# Side-chain swaps in a nanobody against RsfS

The target is the ribosomal silencing factor RsfS from Clostridia: MTSLDMTKKIASVLDAKKAQDIKAIRISKVTSIADYFIIASATNTTQVKALADEVEDQMTKLGYEPKAVEGYVSASWIVLDYYDVIVHIFCGDIREFYSLERLWSDGDSVDLSDVLTED

The starting nanobody is: QVQLVESGGGLVQAGGSLRLSCAASESLSSFDVMGWFRQAPGPEREFVATILLDGGRTYYRNSVKGRFTISRDNAKNTVYLQMNNMKPEDTAVYYCAAVIYDGYRFLPEYLYWGQGTQVTVSS

A model of the two together, with the target as the first chain:
Amino acid sequence: MTSLDMTKKIASVLDAKKAQDIKAIRISKVTSIADYFIIASATNTTQVKALADEVEDQMTKLGYEPKAVEGYVSASWIVLDYYDVIVHIFCGDIREFYSLERLWSDGDSVDLSDVLTED
Amino acid sequence: QVQLVESGGGLVQAGGSLRLSCAASESLSSFDVMGWFRQAPGPEREFVATILLDGGRTYYRNSVKGRFTISRDNAKNTVYLQMNNMKPEDTAVYYCAAVIYDGYRFLPEYLYWGQGTQVTVSS
Repeated sequence: MTSLDMTKKIASVLDAKKAQDIKAIRISKVTSIADYFIIASATNTTQVKALADEVEDQMTKLGYEPKAVEGYVSASWIVLDYYDVIVHIFCGDIREFYSLERLWSDGDSVDLSDVLTED
Repeated sequence: QVQLVESGGGLVQAGGSLRLSCAASESLSSFDVMGWFRQAPGPEREFVATILLDGGRTYYRNSVKGRFTISRDNAKNTVYLQMNNMKPEDTAVYYCAAVIYDGYRFLPEYLYWGQGTQVTVSS
């Protein structure tokens, strides 16, 4: 599947598992490290771990394994590195401090309206 | 070893003002992000304000927006938090934090915290 298709699949998985404020940024024209960031929030570290576990489970079922998983033990910020798609899951307000989506604001926002529910 | 030292805490009357300082042991250009958290009696530190050191863009927790201003002085290696129109609910220990990102990894190489400075707002 394309990196955009993967990004949208992961967004739908995060949405179904009730992640908050799901955003995706196309960064391929800003950097060579990846094509997309996908960023979401959870209310506590248990939910952050549960979201990361669900993304990994669903992607394994599609035949994709991450290159790396970072930050899982503390779960204040978990990164799932799928090569061209990087998943960031933050606990609480720490997302605002780290400012990843602001640091990469020169990237293009991805329209996720076709995969997110309207709750 | 990076050190962050907060100063400027103390007692202030409701409606008053206070300015916190965070002096870094090295150039602010060494960091990607700096900011402030606070911890009231209770379980968790909460975000207050952040400054992106490339370009100087700033961001605030909604409850302090319009009352607090984060700023920097690169010559003094210092970040400030100007707190105006203070309220009793602003009472907390305020912590300075700084982040360096590794260009080859997505998690920060280093997250640094100061030791905190007490701010008390009397009604």

The site combines a helical stretch of the target, including F97, Y98 and L103, with strands bearing F37, E70, W77 and I86. The nanobody's V33, F37, F47, T50 and A97 surround target F97, while its CDR3 reaches across the strands. Numbering runs sequentially along each chain, without an antibody scheme.

All structures and binding effects here are inferred by computation, not observed. Each mutant is built from and compared with the reference, the best design so far. Swaps always name nanobody residues.

## CDR2 and the middle of CDR3

T50Y is predicted to impair binding severely. The threonine touches target F97 and hydrogen-bonds to its backbone, whereas the mutant cannot be placed reliably. A tyrosine ring is probably too large for this spot.

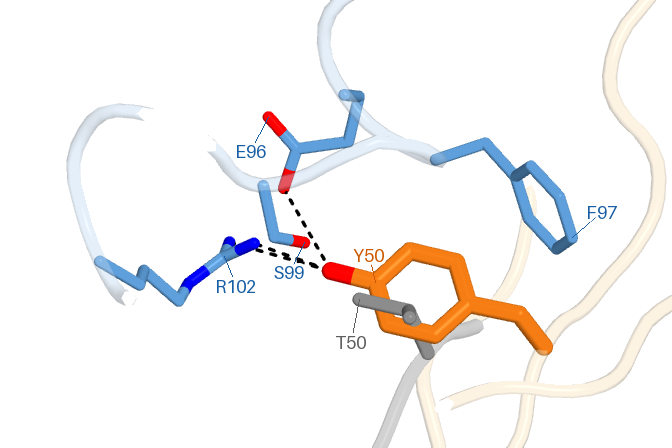
T50Y near target E96, F97 and R102, with the old side chain gray, the new one orange and target residues blue. The close-ups each come from a single predicted structure, whose polar contacts are dashed; the text goes by what most predictions agree on, which may be fewer bonds.

F106Y is predicted to improve binding and becomes the reference. Both rings lie against target I33, F37, I86 and H88. The new backbone hydrogen bond from nanobody R105 to target W104 suggests that the loop settles more favorably.

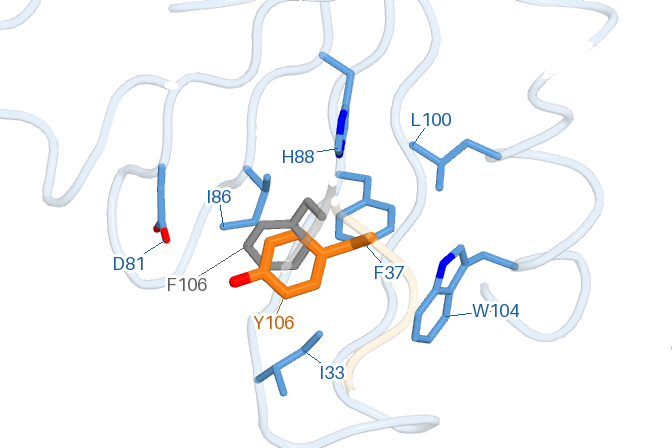
F106Y among target I33, F37, I86 and H88.

Together, G56D and Y104R are predicted to improve binding, and both carry forward. Position 56 has no lasting target contact before or after, and arginine touches target I33 as tyrosine did. The contacts do not explain the gain.

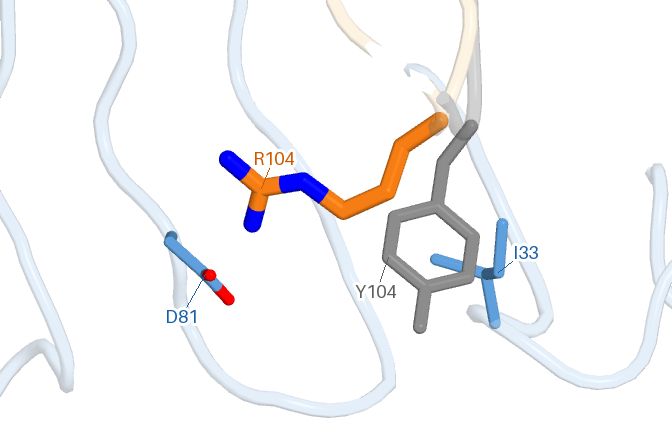
Y104R with target I33 and D81.

## Along CDR3 and around target F97

Y101L with L111Y is predicted to impair binding greatly, leaving no dependable model of the complex. Nanobody Y101 rests against target W77, Y98 and L103 and hydrogen-bonds to the Y98 backbone, while L111 only grazes target F97 and Y98. Leucine lacks tyrosine's ring and hydroxyl, though either swap could be responsible.

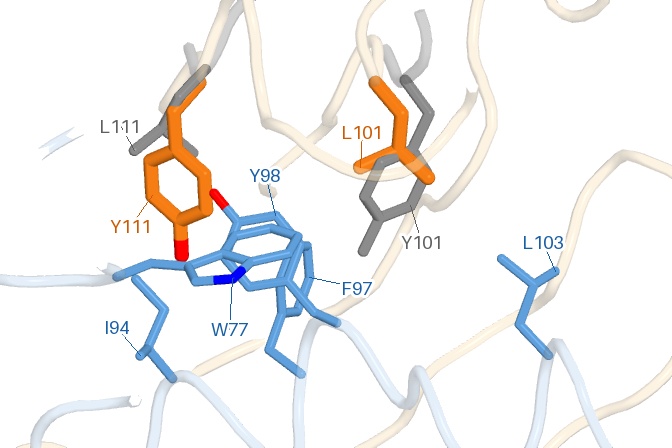
Y101L and L111Y with target W77, F97, Y98 and L103.

The pair R105S and L107I is predicted to impair binding. Position 105 loses its backbone bond to target W104. Position 107 gives up target E70 and V79 and merely brushes W77. Nanobody P108 takes over E70 and V79, apparently without making up the loss.

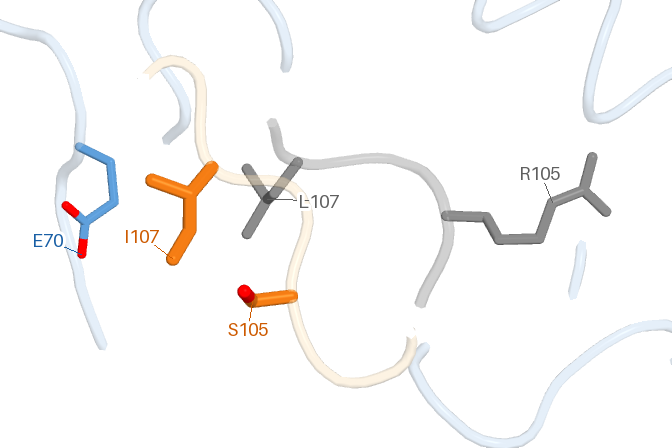
R105S and L107I near target E70, with the old binder laid onto the new pose.

Combining G35F and R105I is predicted to impair binding sharply, and the mutant's placement is uncertain. Nanobody G35 sits just within reach of target F97, so a ring there may crowd it. The arginine whose backbone bonds to target W104 is also replaced, so the cause is unresolved.

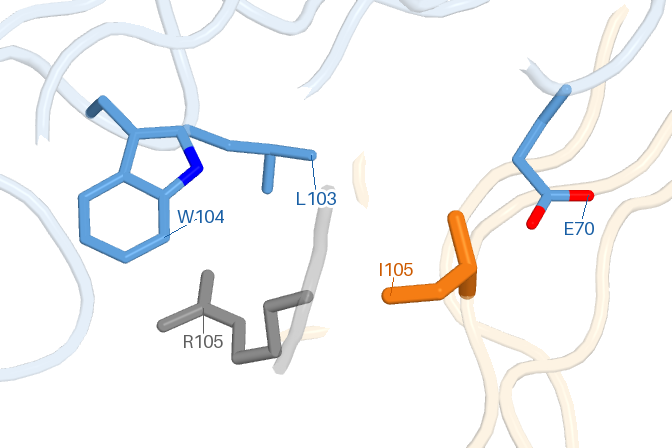
R105I near target E70, L103 and W104, with the mutant laid onto the earlier design's pose.

T50R plus Y101F is also predicted to impair binding heavily, with no trustworthy pose. Arginine brings length and charge to the threonine's place beside target F97. Phenylalanine keeps a ring but lacks the hydroxyl that probably bonds to the target Y98 backbone.

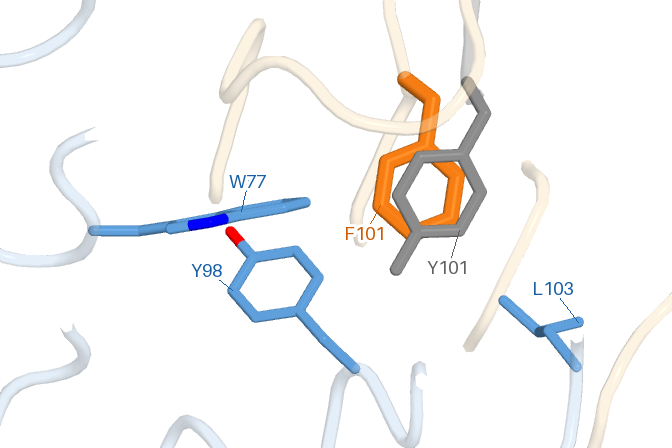
Y101F with target W77, Y98 and L103.

For Y101W with R104M, the prediction is impaired binding. Tryptophan keeps none of the tyrosine's contacts, methionine scarcely reaches target I33, and the bond to target W104 disappears. Tyrosine seems to suit position 101 in this loop arrangement, although it is never swapped alone.

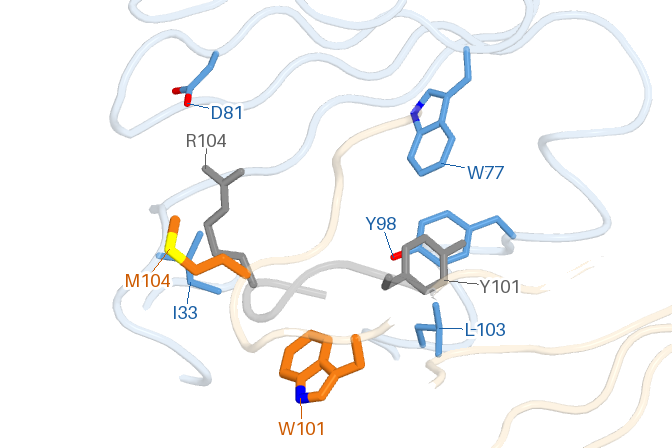
Y101W and R104M with target I33, W77, Y98 and L103.

## CDR3 over the target's strands

Y106P and L107S jointly are predicted to improve binding, giving a new reference. Proline keeps target F37 but trades I33, I86 and H88 for W77, Y98 and L100. Serine replaces leucine's nonpolar contact with a hydrogen bond to target E70.

Elsewhere, nanobody Y101 releases target W77 and the Y98 backbone, while nanobody D32 and V33 engage Y98, D32 through a hydrogen bond. The pair appears to reseat the loop, and neither swap can take the credit alone.

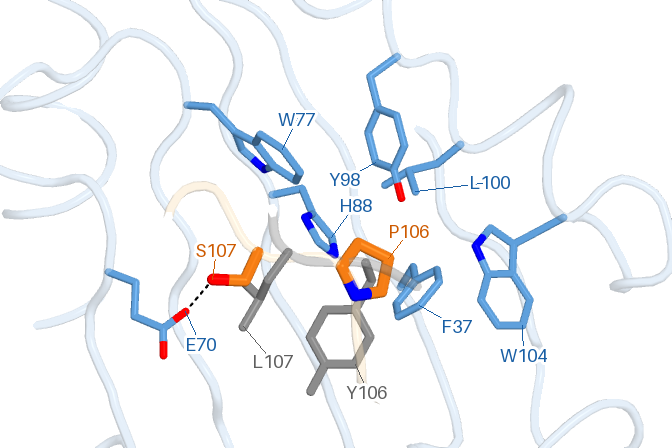
Y106P and L107S with target F37, E70, W77, Y98 and L100.

G103M with R105S is predicted to impair binding. Position 103 only skims target I33 either way. In this reference, however, nanobody R105 lies along target I33, D81 and I86 and forms salt bridges with E70 and D81. Serine is too short and carries no charge, which is the likelier source of the loss.

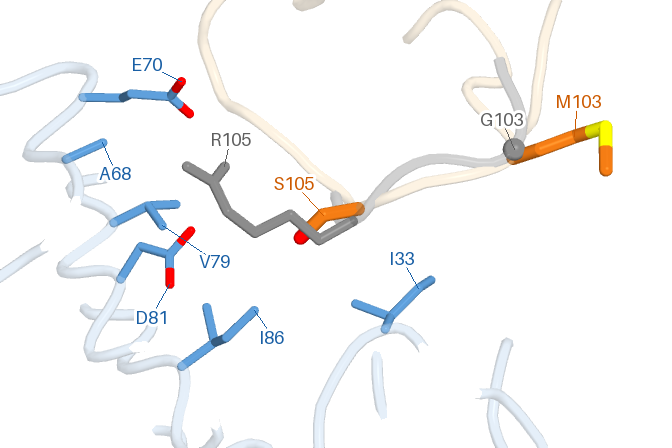
R105S and G103M with target I33, E70, D81 and I86.

## CDR1 and CDR2 at the target's helix

A large impairment of binding is predicted for D32Y with T50I. Tyrosine 32 bonds to the backbone of target Y98 and reaches L103, but nanobody V33 loses both residues. Isoleucine 50 still touches target F97, yet has no hydroxyl to bond to its backbone.

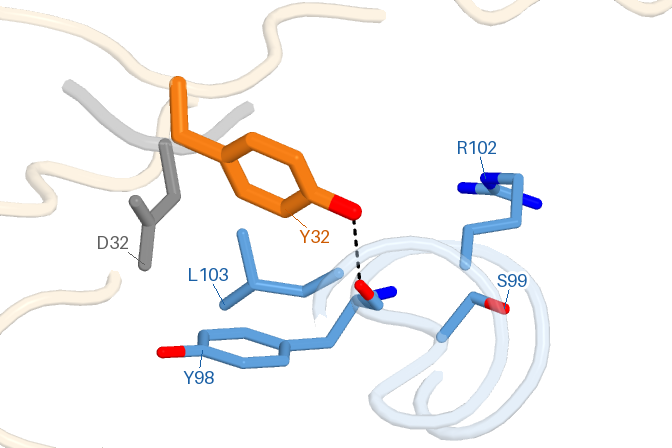
D32Y with target Y98, R102 and L103.

T50L with E109G is predicted to impair binding markedly. Glycine removes a negative charge from beside target E70, which might be expected to help, but also loses that contact. Leucine, like isoleucine, touches target F97 without the hydrogen bond, and nanobody D32 and V33 leave target Y98. Across all its replacements, position 50 appears to need both small size and a hydroxyl.

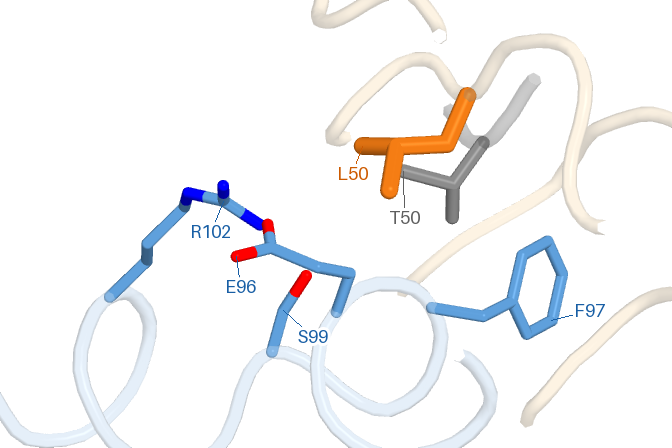
T50L with target E96, F97 and R102.

## CDR3 and CDR1 around target W77 and Y98

On its own, P106W is predicted to impair binding strongly. Tryptophan returns to target I33, F37, I86 and H88, where the earlier rings sat, and nanobody D32 and V33 lose target Y98. A ring fits here, but probably at the expense of the arrangement that proline supports.

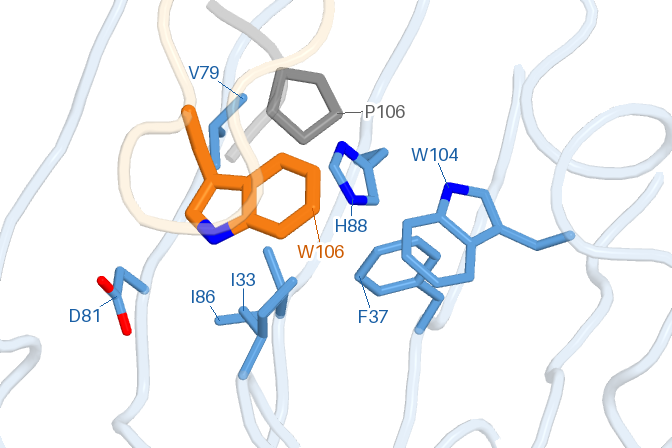
P106W with target I33, F37, I86 and H88, with the old binder laid onto the new pose.

R105K and P108R together are predicted to impair binding drastically, and the nanobody shifts on the target. Lysine keeps the charge but not the salt bridges to target E70 and D81. Arginine 108 abandons proline's seat on target E70, G71, W77 and V79. Positive charge alone seems insufficient near these acids.

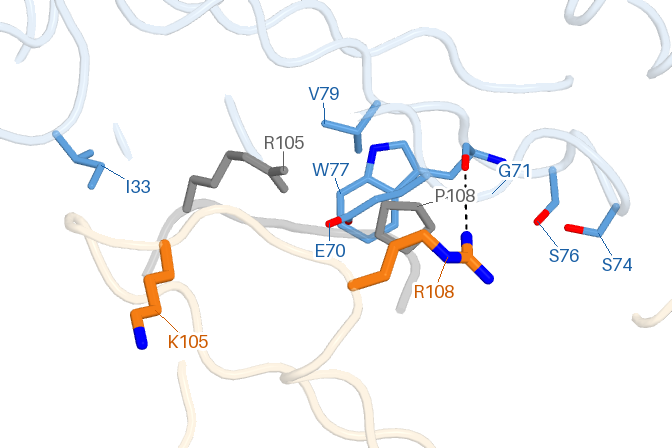
R105K and P108R with target I33, E70, G71, W77 and V79.

V33I adds just one carbon, yet is predicted to impair binding substantially. Both side chains meet target F97, Y98 and L103, but neighboring nanobody D32 loses its hold on Y98. The extra bulk may disturb a tight fit.

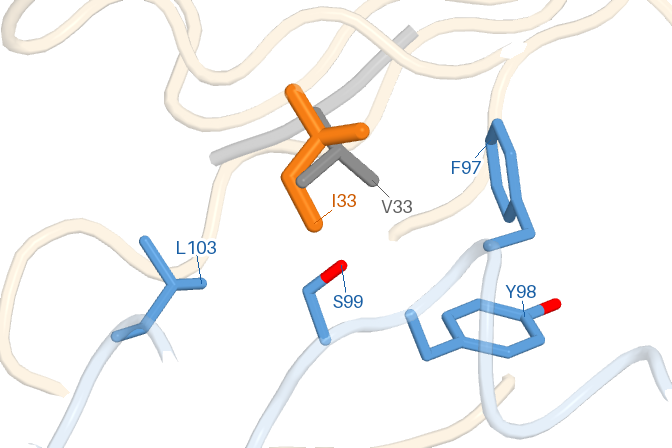
V33I with target F97, Y98 and L103.

Binding is predicted to be greatly impaired by S107E. A hydrogen bond to target E70 gives way to adjacent negative charges, which likely repel. Once more, nanobody D32 and V33 part from target Y98.

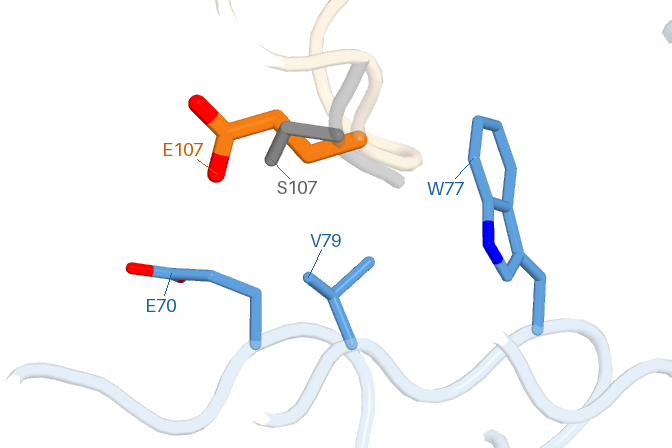
S107E with target E70, W77 and V79.

L53I with L111F is predicted to improve binding, and both are kept. Neither residue at 53 makes a stable target contact. Phenylalanine 111 retains leucine's contact with target W77 and adds I94 and F97, although nanobody V99 loses F97. Fuller coverage of this hydrophobic patch plausibly explains the gain, but the swaps are not tested separately.

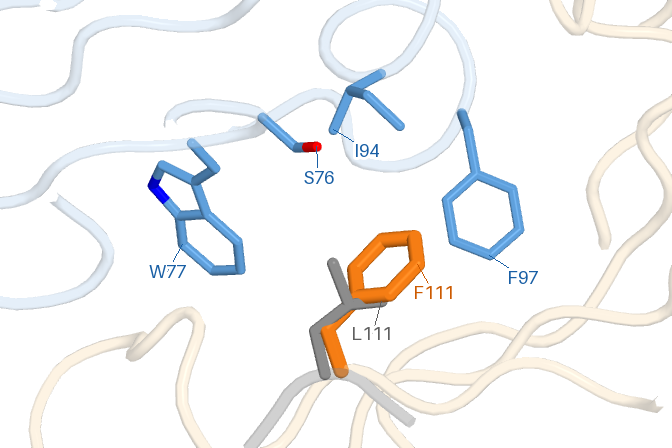
L111F with target W77, I94 and F97.

## The whole interface

This last mutant is the best overall, with a confidently modelled interface and much better predicted binding than the start. It carries L53I, G56D, Y104R, F106P, L107S and L111F.

Its sequence is: QVQLVESGGGLVQAGGSLRLSCAASESLSSFDVMGWFRQAPGPEREFVATILIDGDRTYYRNSVKGRFTISRDNAKNTVYLQMNNMKPEDTAVYYCAAVIYDGRRPSPEYFYWGQGTQVTVSS

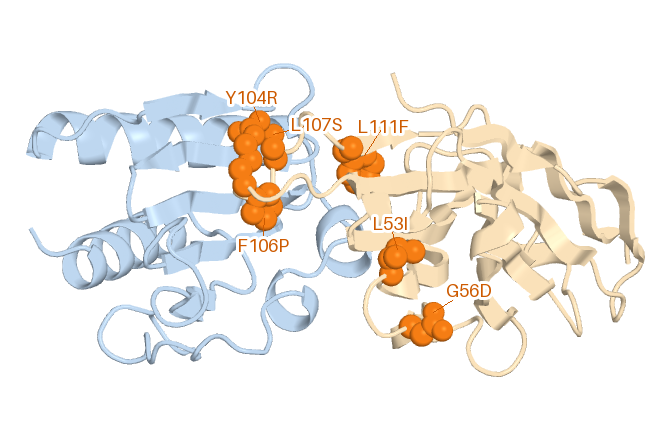
The final complex, with the target pale blue, the nanobody pale orange and side chains that differ from the start as orange spheres.

The predictions favor a close enclosure of target F97 by nanobody V33, F37, F47, T50, A97 and F111, with a small hydroxyl-bearing residue at 50. Beside it, target Y98 is best met by a hydrogen bond from D32 and a side chain no larger than valine at 33.

Over the strands, they favor compact prolines at 106 and 108 against target W77, arginine at 105 bridging target E70 and D81, and a small hydrogen-bond donor at 107 facing E70. They disfavor added bulk at 33 or 50, a purely nonpolar residue at 50, an acid at 107, tryptophan in place of P106, and changes that pull CDR1 away from target Y98.